# A minibinder against Hemerythrin-like domain-containing protein

The target is Hemerythrin-like domain-containing protein.

Target sequence: MSTDAIVLLKDDHKNIRTLFRDFENAGENAEKTKGRIVESILEALTVHTYIENEVMYPEVRERVPALEDDVLESYEEHHVADVLCAELSAMRPGDERFDAKTAVLIENVSHHIEEEEKEWFPQVREALGRKELQEIGERMTAAREKAPRRPEQPSALKKTVDAVLS

Starting binder sequence: MTVEELMRRKYRRYRRRYGRAPGAPELFARLDRILRRFRAAPEGEKLYYFAEFLKEIREFLRSLQ

Backbone model:
């Protein structure tokens, strides 16, 4: 079965949105539950951004010139998300800023997901045929098996983030 | 690119695409205010203003549906 690239990404987005809702619904004092949910969020995002960076975005950038600036901005949004994921992976659920930093991550990713679904994907479908999207989807499925499951260490990402934030 | 550069590029792109939509002048006034606060904020607080900026855009896009 060859599911197209957009359907695969939307399925990831659905899973990610569910995890976000689980975090938001976990009451204020549910530290263990929040910790487990955030671990799942970090894994899902690390895998998701990997397959986009390695497969989907290069294809879109090459084949859909109207979206090149959007793709370049999305790479930077992924960098911001990576920094937040790394910082959260080094924190404990009871840390003073854990909930607030998770909320920042949720908003960054929620914006990113909505922008893709409402603005990008229709243009990608218009530019690419079903067979092309299925071929990209097969490559994304293969890339998912090779994806890292954990965010990079905070110290390595801090150097990169300083360049982005400055 | 820096986060500030990303915010400015998004501002211009959304203004180009949605500048004639209902609520656009109010959105961009709010985004201008958030960007000023982002620039003035200590480094450790900047990403909270970035998230606020993105949230305004997301809520605006939802209002158009």
């Amino acid at each position: 079965m060859s599911t197209d690239a957009i359907v695969l990404l939307k399925d990831d987005h659905k899973n990610i949105r569910t995890l976000f809702r689980d975090f938001e619904n976990a009451g204020e004092n549910a530290e263990k539950t929040k910790g487990r949910i955030v671990e799942s969020i970090l894994e899902a995002l690390t895998v998701h951004t990997y397959i986009e960076n390695e497969v989907m975005y290069p294809e879109v950038r090459e084949r859909v010139p109207a979206l090149e600036d959007d793709v370049l901005e999305s790479y930077e949004e992924h960098h911001v998300a990576d920094v937040l994921c790394a910082e959260l992976s080094a924190m404990r659920p009871g840390d003073e800023r854990f909930d607030a930093k998770t909320a920042v991550l949720i908003e960054n990713v929620s914006h990113h997901i909505e922008e893709e679904e409402k603005e990008w994907f229709p243009q990608v479908r218009e530019a690419l045929g079903r067979k092309e999207l299925q071929e990209i989807g097969e490559r994304m499925t293969a890339a998912r098996e090779k994806a890292p499951r954990r965010p990079e260490q905070p110290s390595a990402l801090k150097k990169t983030v300083d360049a982005v934030l400055s | 690119m820096t986060v500030e550069e990303l915010m400015r590029r998004k501002y211009r792109r959304y203004r180009r695409r949605y500048g004639r939509a209902p609520g656009a002048p109010e959105l961009f006034a709010r985004l201008d205010r958030i960007l000023r606060r982002f620039r003035a904020a200590p480094e450790g607080e900047k990403l909270y203003y970035f998230a606020e900026f993105l949230k305004e855009i997301r809520e605006f896009l939802r209002s158009l549906q």

All structures and binding effects described here are computed predictions, not measurements.

## Helices 3 and 1 along the target's glutamates

The starting binder is the template, and the first design changes its helix 3. Carrying A51H and K55E, the binder is greatly impaired in predicted binding. In the template, A51 rests against target V104 and E107, while K55 touches E107 and shares a backbone hydrogen bond with it. The variant cannot be placed reliably on the target, so its contacts are unknown. Crowding by histidine and repulsion between glutamates are both plausible.

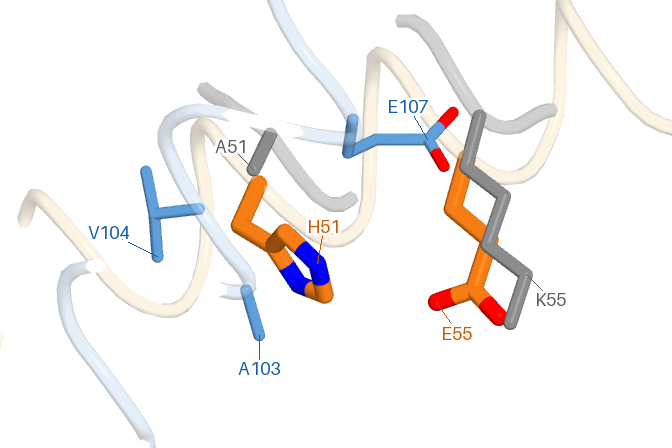
A51H and K55E near target A103, V104 and E107, with old side chains gray, new ones orange and target residues blue. Each close-up shows one of several predicted models, with close polar atoms joined by dashes; some don't hold up in repeat predictions, and the text doesn't count them.

With R58H, also on helix 3, the binder is predicted to rank below the template. R58 forms salt bridges, pairings of opposite charges, with target E107 and E114. Histidine still lies against target S110, H111 and E114 but makes neither bridge, and binder R62 loses its own bridge to E114. A shorter, mostly neutral side chain probably serves this acidic patch poorly.

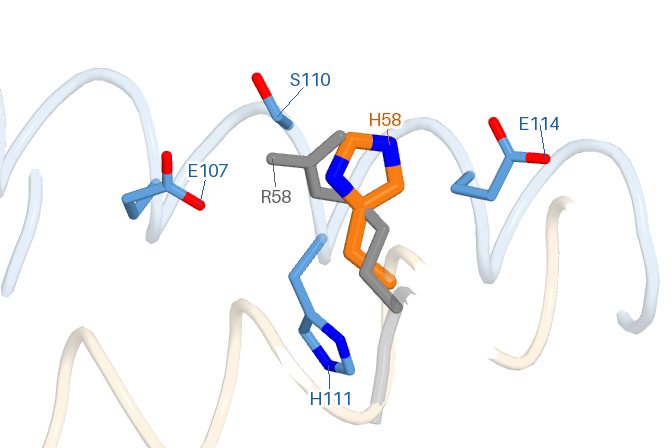
R58H beside target E107, S110, H111 and E114.

The helix 1 mutations K10N and Y14H are flagged as lowering predicted affinity. Binder K10 bridges target E77 and E115 and hydrogen-bonds to H111. Asparagine offers only hydrogen bonds, to target E73 and H111. Binder H14 keeps the tyrosine's hydrogen bond to target E115 but not its packing. The lost charge is a likely cause, though either mutation may contribute.

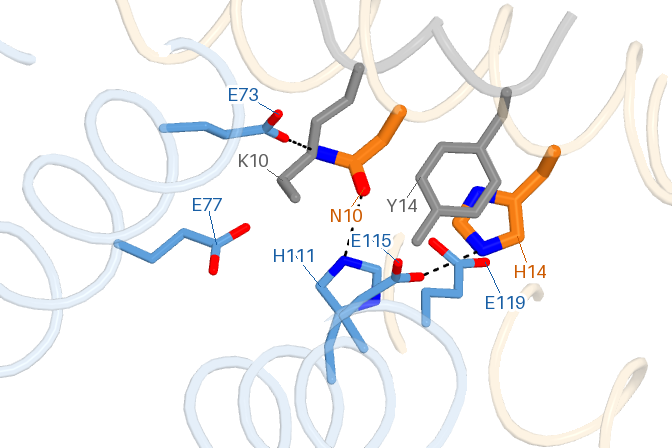
K10N and Y14H among target E73, E77, H111, E115 and E119.

The design with R13N on helix 1 and R58W on helix 3 is computed to be strongly affinity-lowering. Binder R13 pairs with target D70, E73 and E115, whereas asparagine only hydrogen-bonds to E73. Binder W58 fits against target E107, S110 and H111 and hydrogen-bonds to E107, but the arginine's salt bridges are gone. Neutral hydrogen bonds seem a poor substitute for charge pairs here.

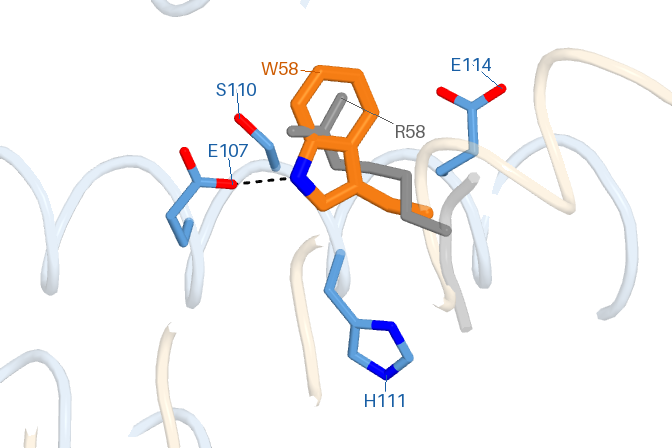
R58W with target E107, S110, H111 and E114.

With A51S and L61V on helix 3, predicted affinity stays about where it was. Binder S51 keeps alanine's contact with target V104 but not with E107. Binder position 61 only grazes the target, at E119 before and K118 after. Serine is probably small enough to fit where alanine does, and the starting binder remains the template.

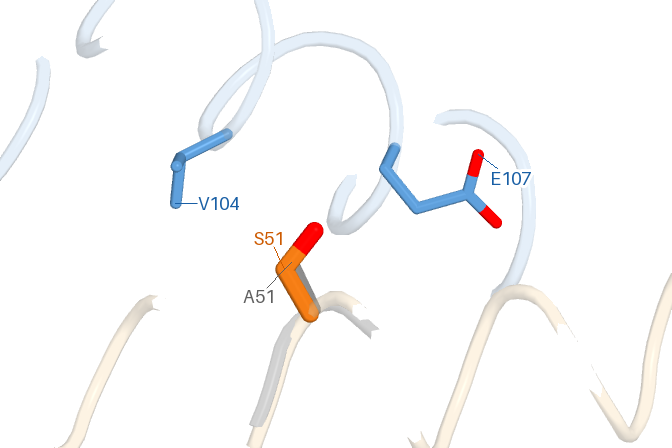
A51S next to target V104 and E107.

R17Y, on binder helix 1, is roughly neutral for predicted binding. The arginine bridges target D70 and E119, while tyrosine finds no lasting partner, and binder Y18 loses its hydrogen bond to E119. New contacts from binder M1 to target L72 and E73 may compensate, or these bridges may simply contribute little.

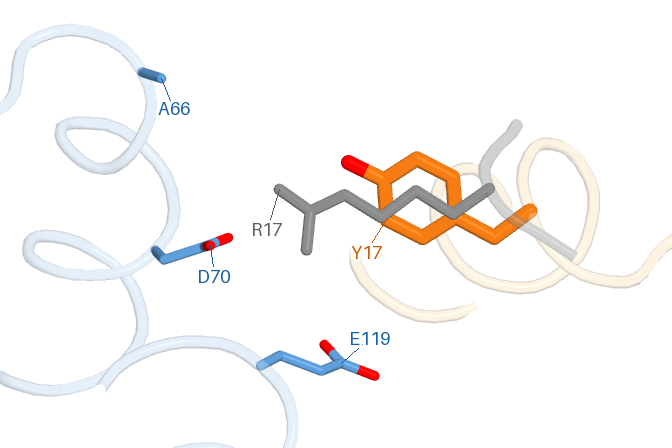
Binder R17Y near target A66, D70 and E119.

## The middle of helix 3 and the interface edges

Carrying L54K on helix 3 and Q65E at the C-terminus, the binder is impaired in modelled binding. L54 sits against target N108 and H111. Lysine keeps both contacts, adding hydrogen bonds to N108 and a salt bridge to target E77. Binder E65, meanwhile, loses the glutamine's hydrogen bond to target K118. Stripping water from the lysine may cost more than its new bonds repay, but the two mutations cannot be separated.

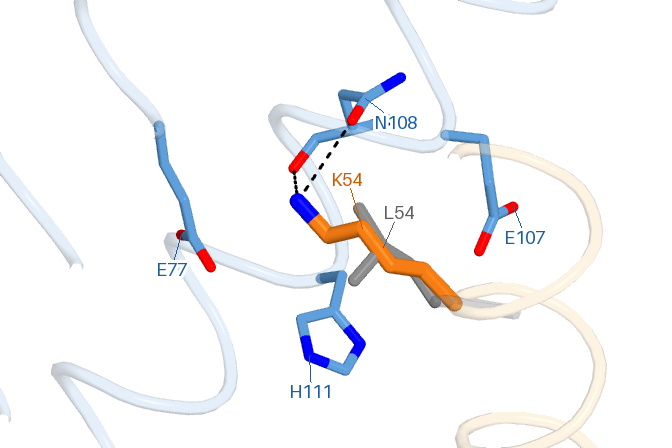
L54K among target E77, E107, N108 and H111.

With A51L and L54D, the binder is expected to rank far below the template. The original helix 3 residues cover target V104, E107, N108 and H111, and no dependable bound arrangement emerges for the variant. Leucine may be too large for the alanine's space, and aspartate would replace a nonpolar contact with a negative charge near target glutamates.

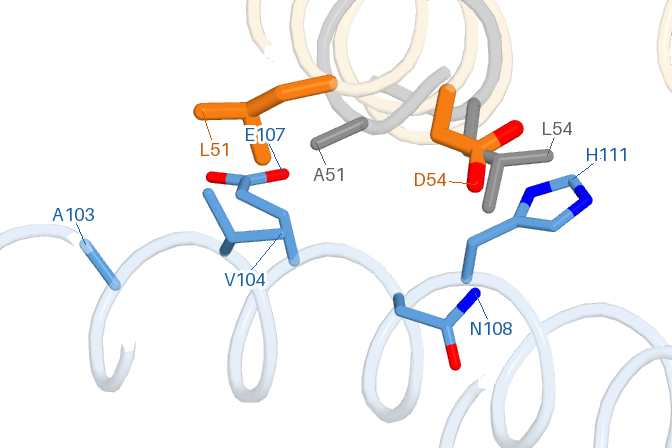
A51L and L54D with target A103, V104, E107, N108 and H111.

For V3Y on helix 1 and E45Q on helix 3, predicted affinity registers as essentially flat. Binder V3 touches target V164 and L165, with a hydrogen bond between its backbone and that of V164. Tyrosine lies against target V80 instead. E45Q removes a salt bridge to target R97, while binder L47 and L61 gain contacts with target V104 and E114, respectively. These edge interactions appear exchangeable.

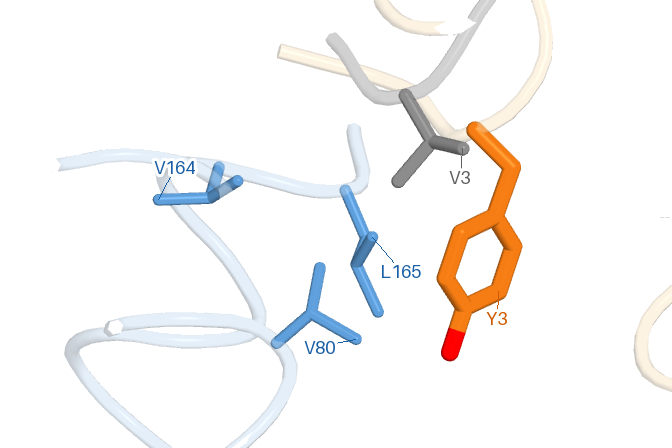
V3Y near target V80, V164 and L165.

## Helix 1 opposite target E77 and E115

The design with K10R and Y14N is classed as sharply affinity-lowering in the predictions. Binder R10 keeps the salt bridge to target E77 and touches H111, but lacks lysine's bridge to E115. Binder N14 has no stable contact, so the tyrosine's hold on E115 disappears too. Preserving the charge at position 10 is not enough in this pair, perhaps because both positions let go of the same glutamate.

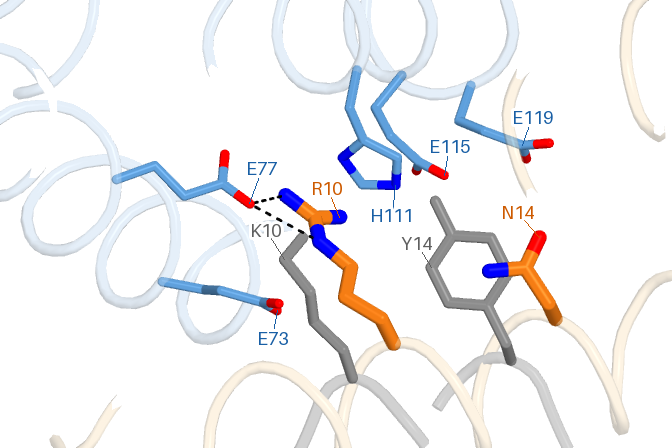
K10R and Y14N opposite target E73, E77, H111, E115 and E119.

With K10L alone, the binder's computed affinity for the target falls. Leucine merely brushes target E73, E77 and H111, making none of lysine's salt bridges or its hydrogen bond. This design isolates binder position 10, and suggests that it needs a charged tip able to reach the surrounding carboxylates.

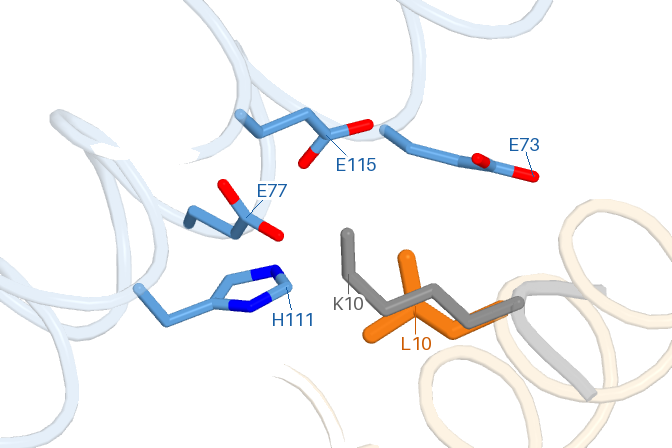
K10L beside target E73, E77, H111 and E115.

K10N with Q65E is highly unfavorable for predicted binding. Of lysine's interactions, binder N10 retains only the hydrogen bond to target H111, and binder E65 no longer holds target K118. Binder Y14, R17 and Y18 also each lose an interaction. Both mutations make the binder more negative, which probably works against it on such an acidic surface.

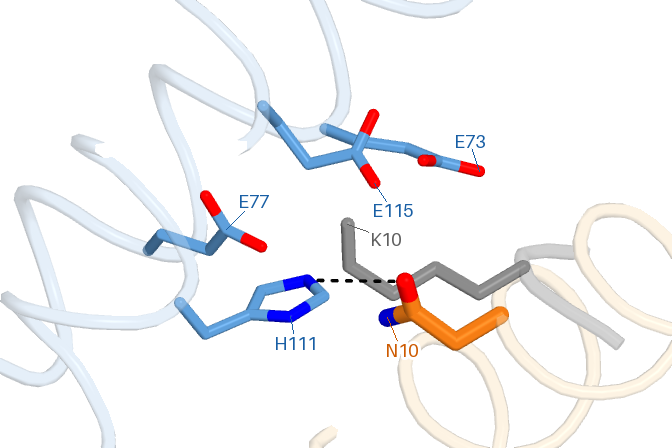
K10N with target E73, E77, H111 and E115.

## Helix 3 along target V104 to E119

Carrying I57L and L61H on helix 3, the binder is improved in predicted binding and becomes the new template. Binder position 57 touches target H111 with either side chain. Where L61 only skims target E119, histidine hydrogen-bonds to it and rests against both E119 and K118. It is tempting to credit the histidine, but leucine's different branching may also fit H111 better, and neither mutation is tested alone.

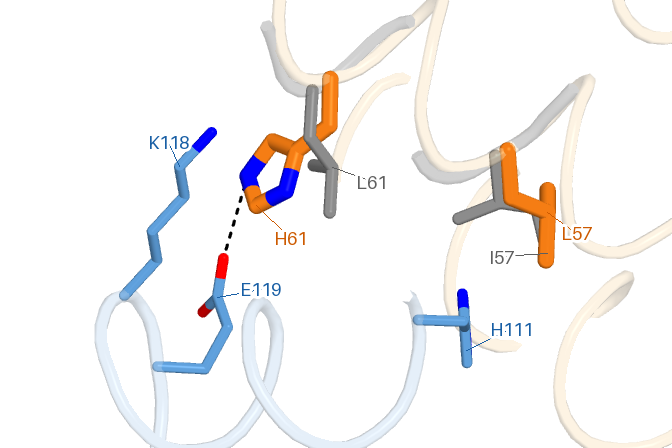
I57L and L61H near target H111, K118 and E119.

With F50Y added on helix 3, the binder is predicted to rank above that template. In the template, F50 lies against target V80 and N108. Tyrosine preserves both contacts and adds a hydrogen bond to N108. The gain probably comes from giving an already seated ring a hydroxyl with a partner in reach. Y50 is carried forward with L57 and H61.

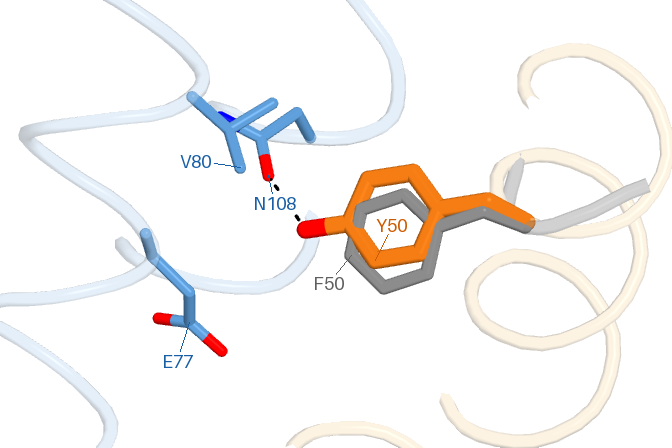
F50Y beside target E77, V80 and N108.

R58K with H61L is flagged as raising predicted affinity, and this design becomes the template. Binder K58 keeps the salt bridge to target E107, gives up the one to E114 and adds contact with H111. Binder H61, which touches only target K118 in the preceding template, returns to leucine and now lies against E114 and E115. Binder Y18 and R62 gain packing on target E119 and E114, respectively, although R62 also nears the positive target R17. Closer packing may outweigh the electrostatic costs, with neither mutation's share known.

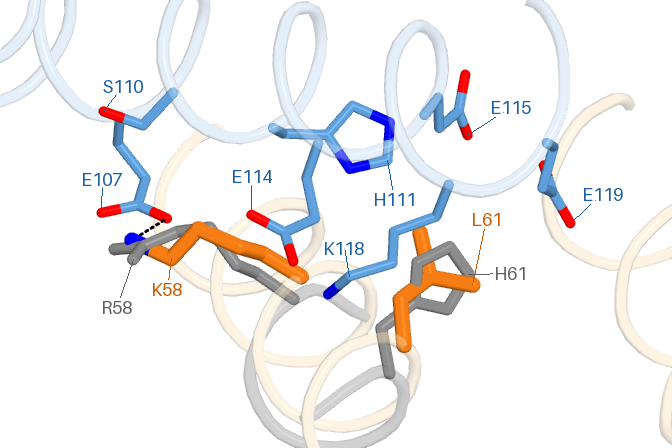
R58K and H61L along target E107, H111, E114, E115 and K118.

The design with L47D and A51H on helix 3 is computed to be severely affinity-lowering, and the template is kept. Binder L47 nestles against target V104 and L165, nonpolar residues with which aspartate makes no lasting contact. Binder H51 touches target V104 and N108 instead of alanine's V104 and E107, and binder Y48 loses its packing on A100 and V104. Added charge and bulk plausibly disrupt this hydrophobic patch.

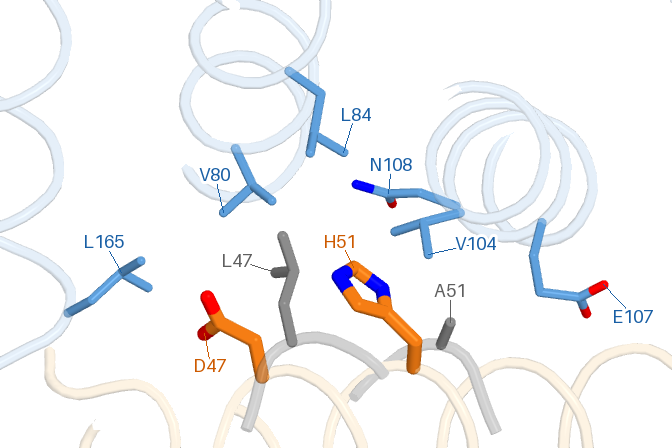
L47D and A51H among target V80, L84, V104, E107, N108 and L165.

## The whole interface

The best design overall carries F50Y, I57L and R58K, with position 61 back at leucine. Its predicted binding ranks far above that of the start, and its interface is modelled with confidence.

Final binder sequence: MTVEELMRRKYRRYRRRYGRAPGAPELFARLDRILRRFRAAPEGEKLYYYAEFLKELKEFLRSLQ

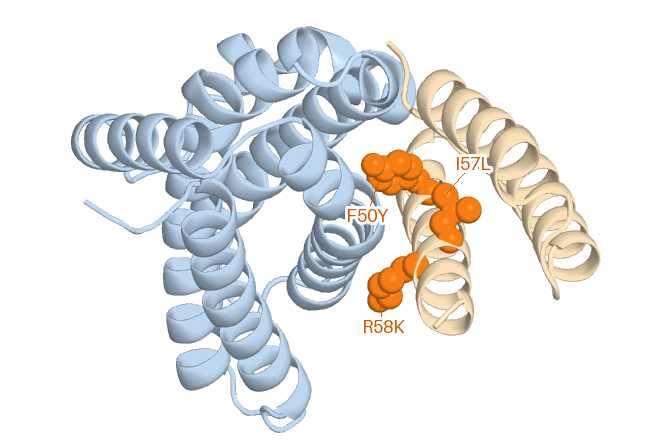
The final complex, with the target pale blue, the binder pale orange and the side chains changed by F50Y, I57L and R58K as orange spheres.

On binder helix 1, the predictions favor positive side chains facing target D70, E73, E77 and E115. The clearest case is binder K10, while support for R13 and Y14 comes only from paired mutations. Binder positions 3, 17 and 45 tolerate the replacements tried.

On binder helix 3, they favor a nonpolar L47, a small residue at 51, and leucines at 54, 57 and 61, all inferred from combined mutations. Single mutations support tyrosine at 50, bonding to target N108, and a long positive side chain at 58, paired with target E107. The best design uses lysine there.

The predictions argue against removing the charge at binder position 10 or 58 and, less directly, against bulk at 51, either charge at 54, and acidic residues at 47, 55 or 65.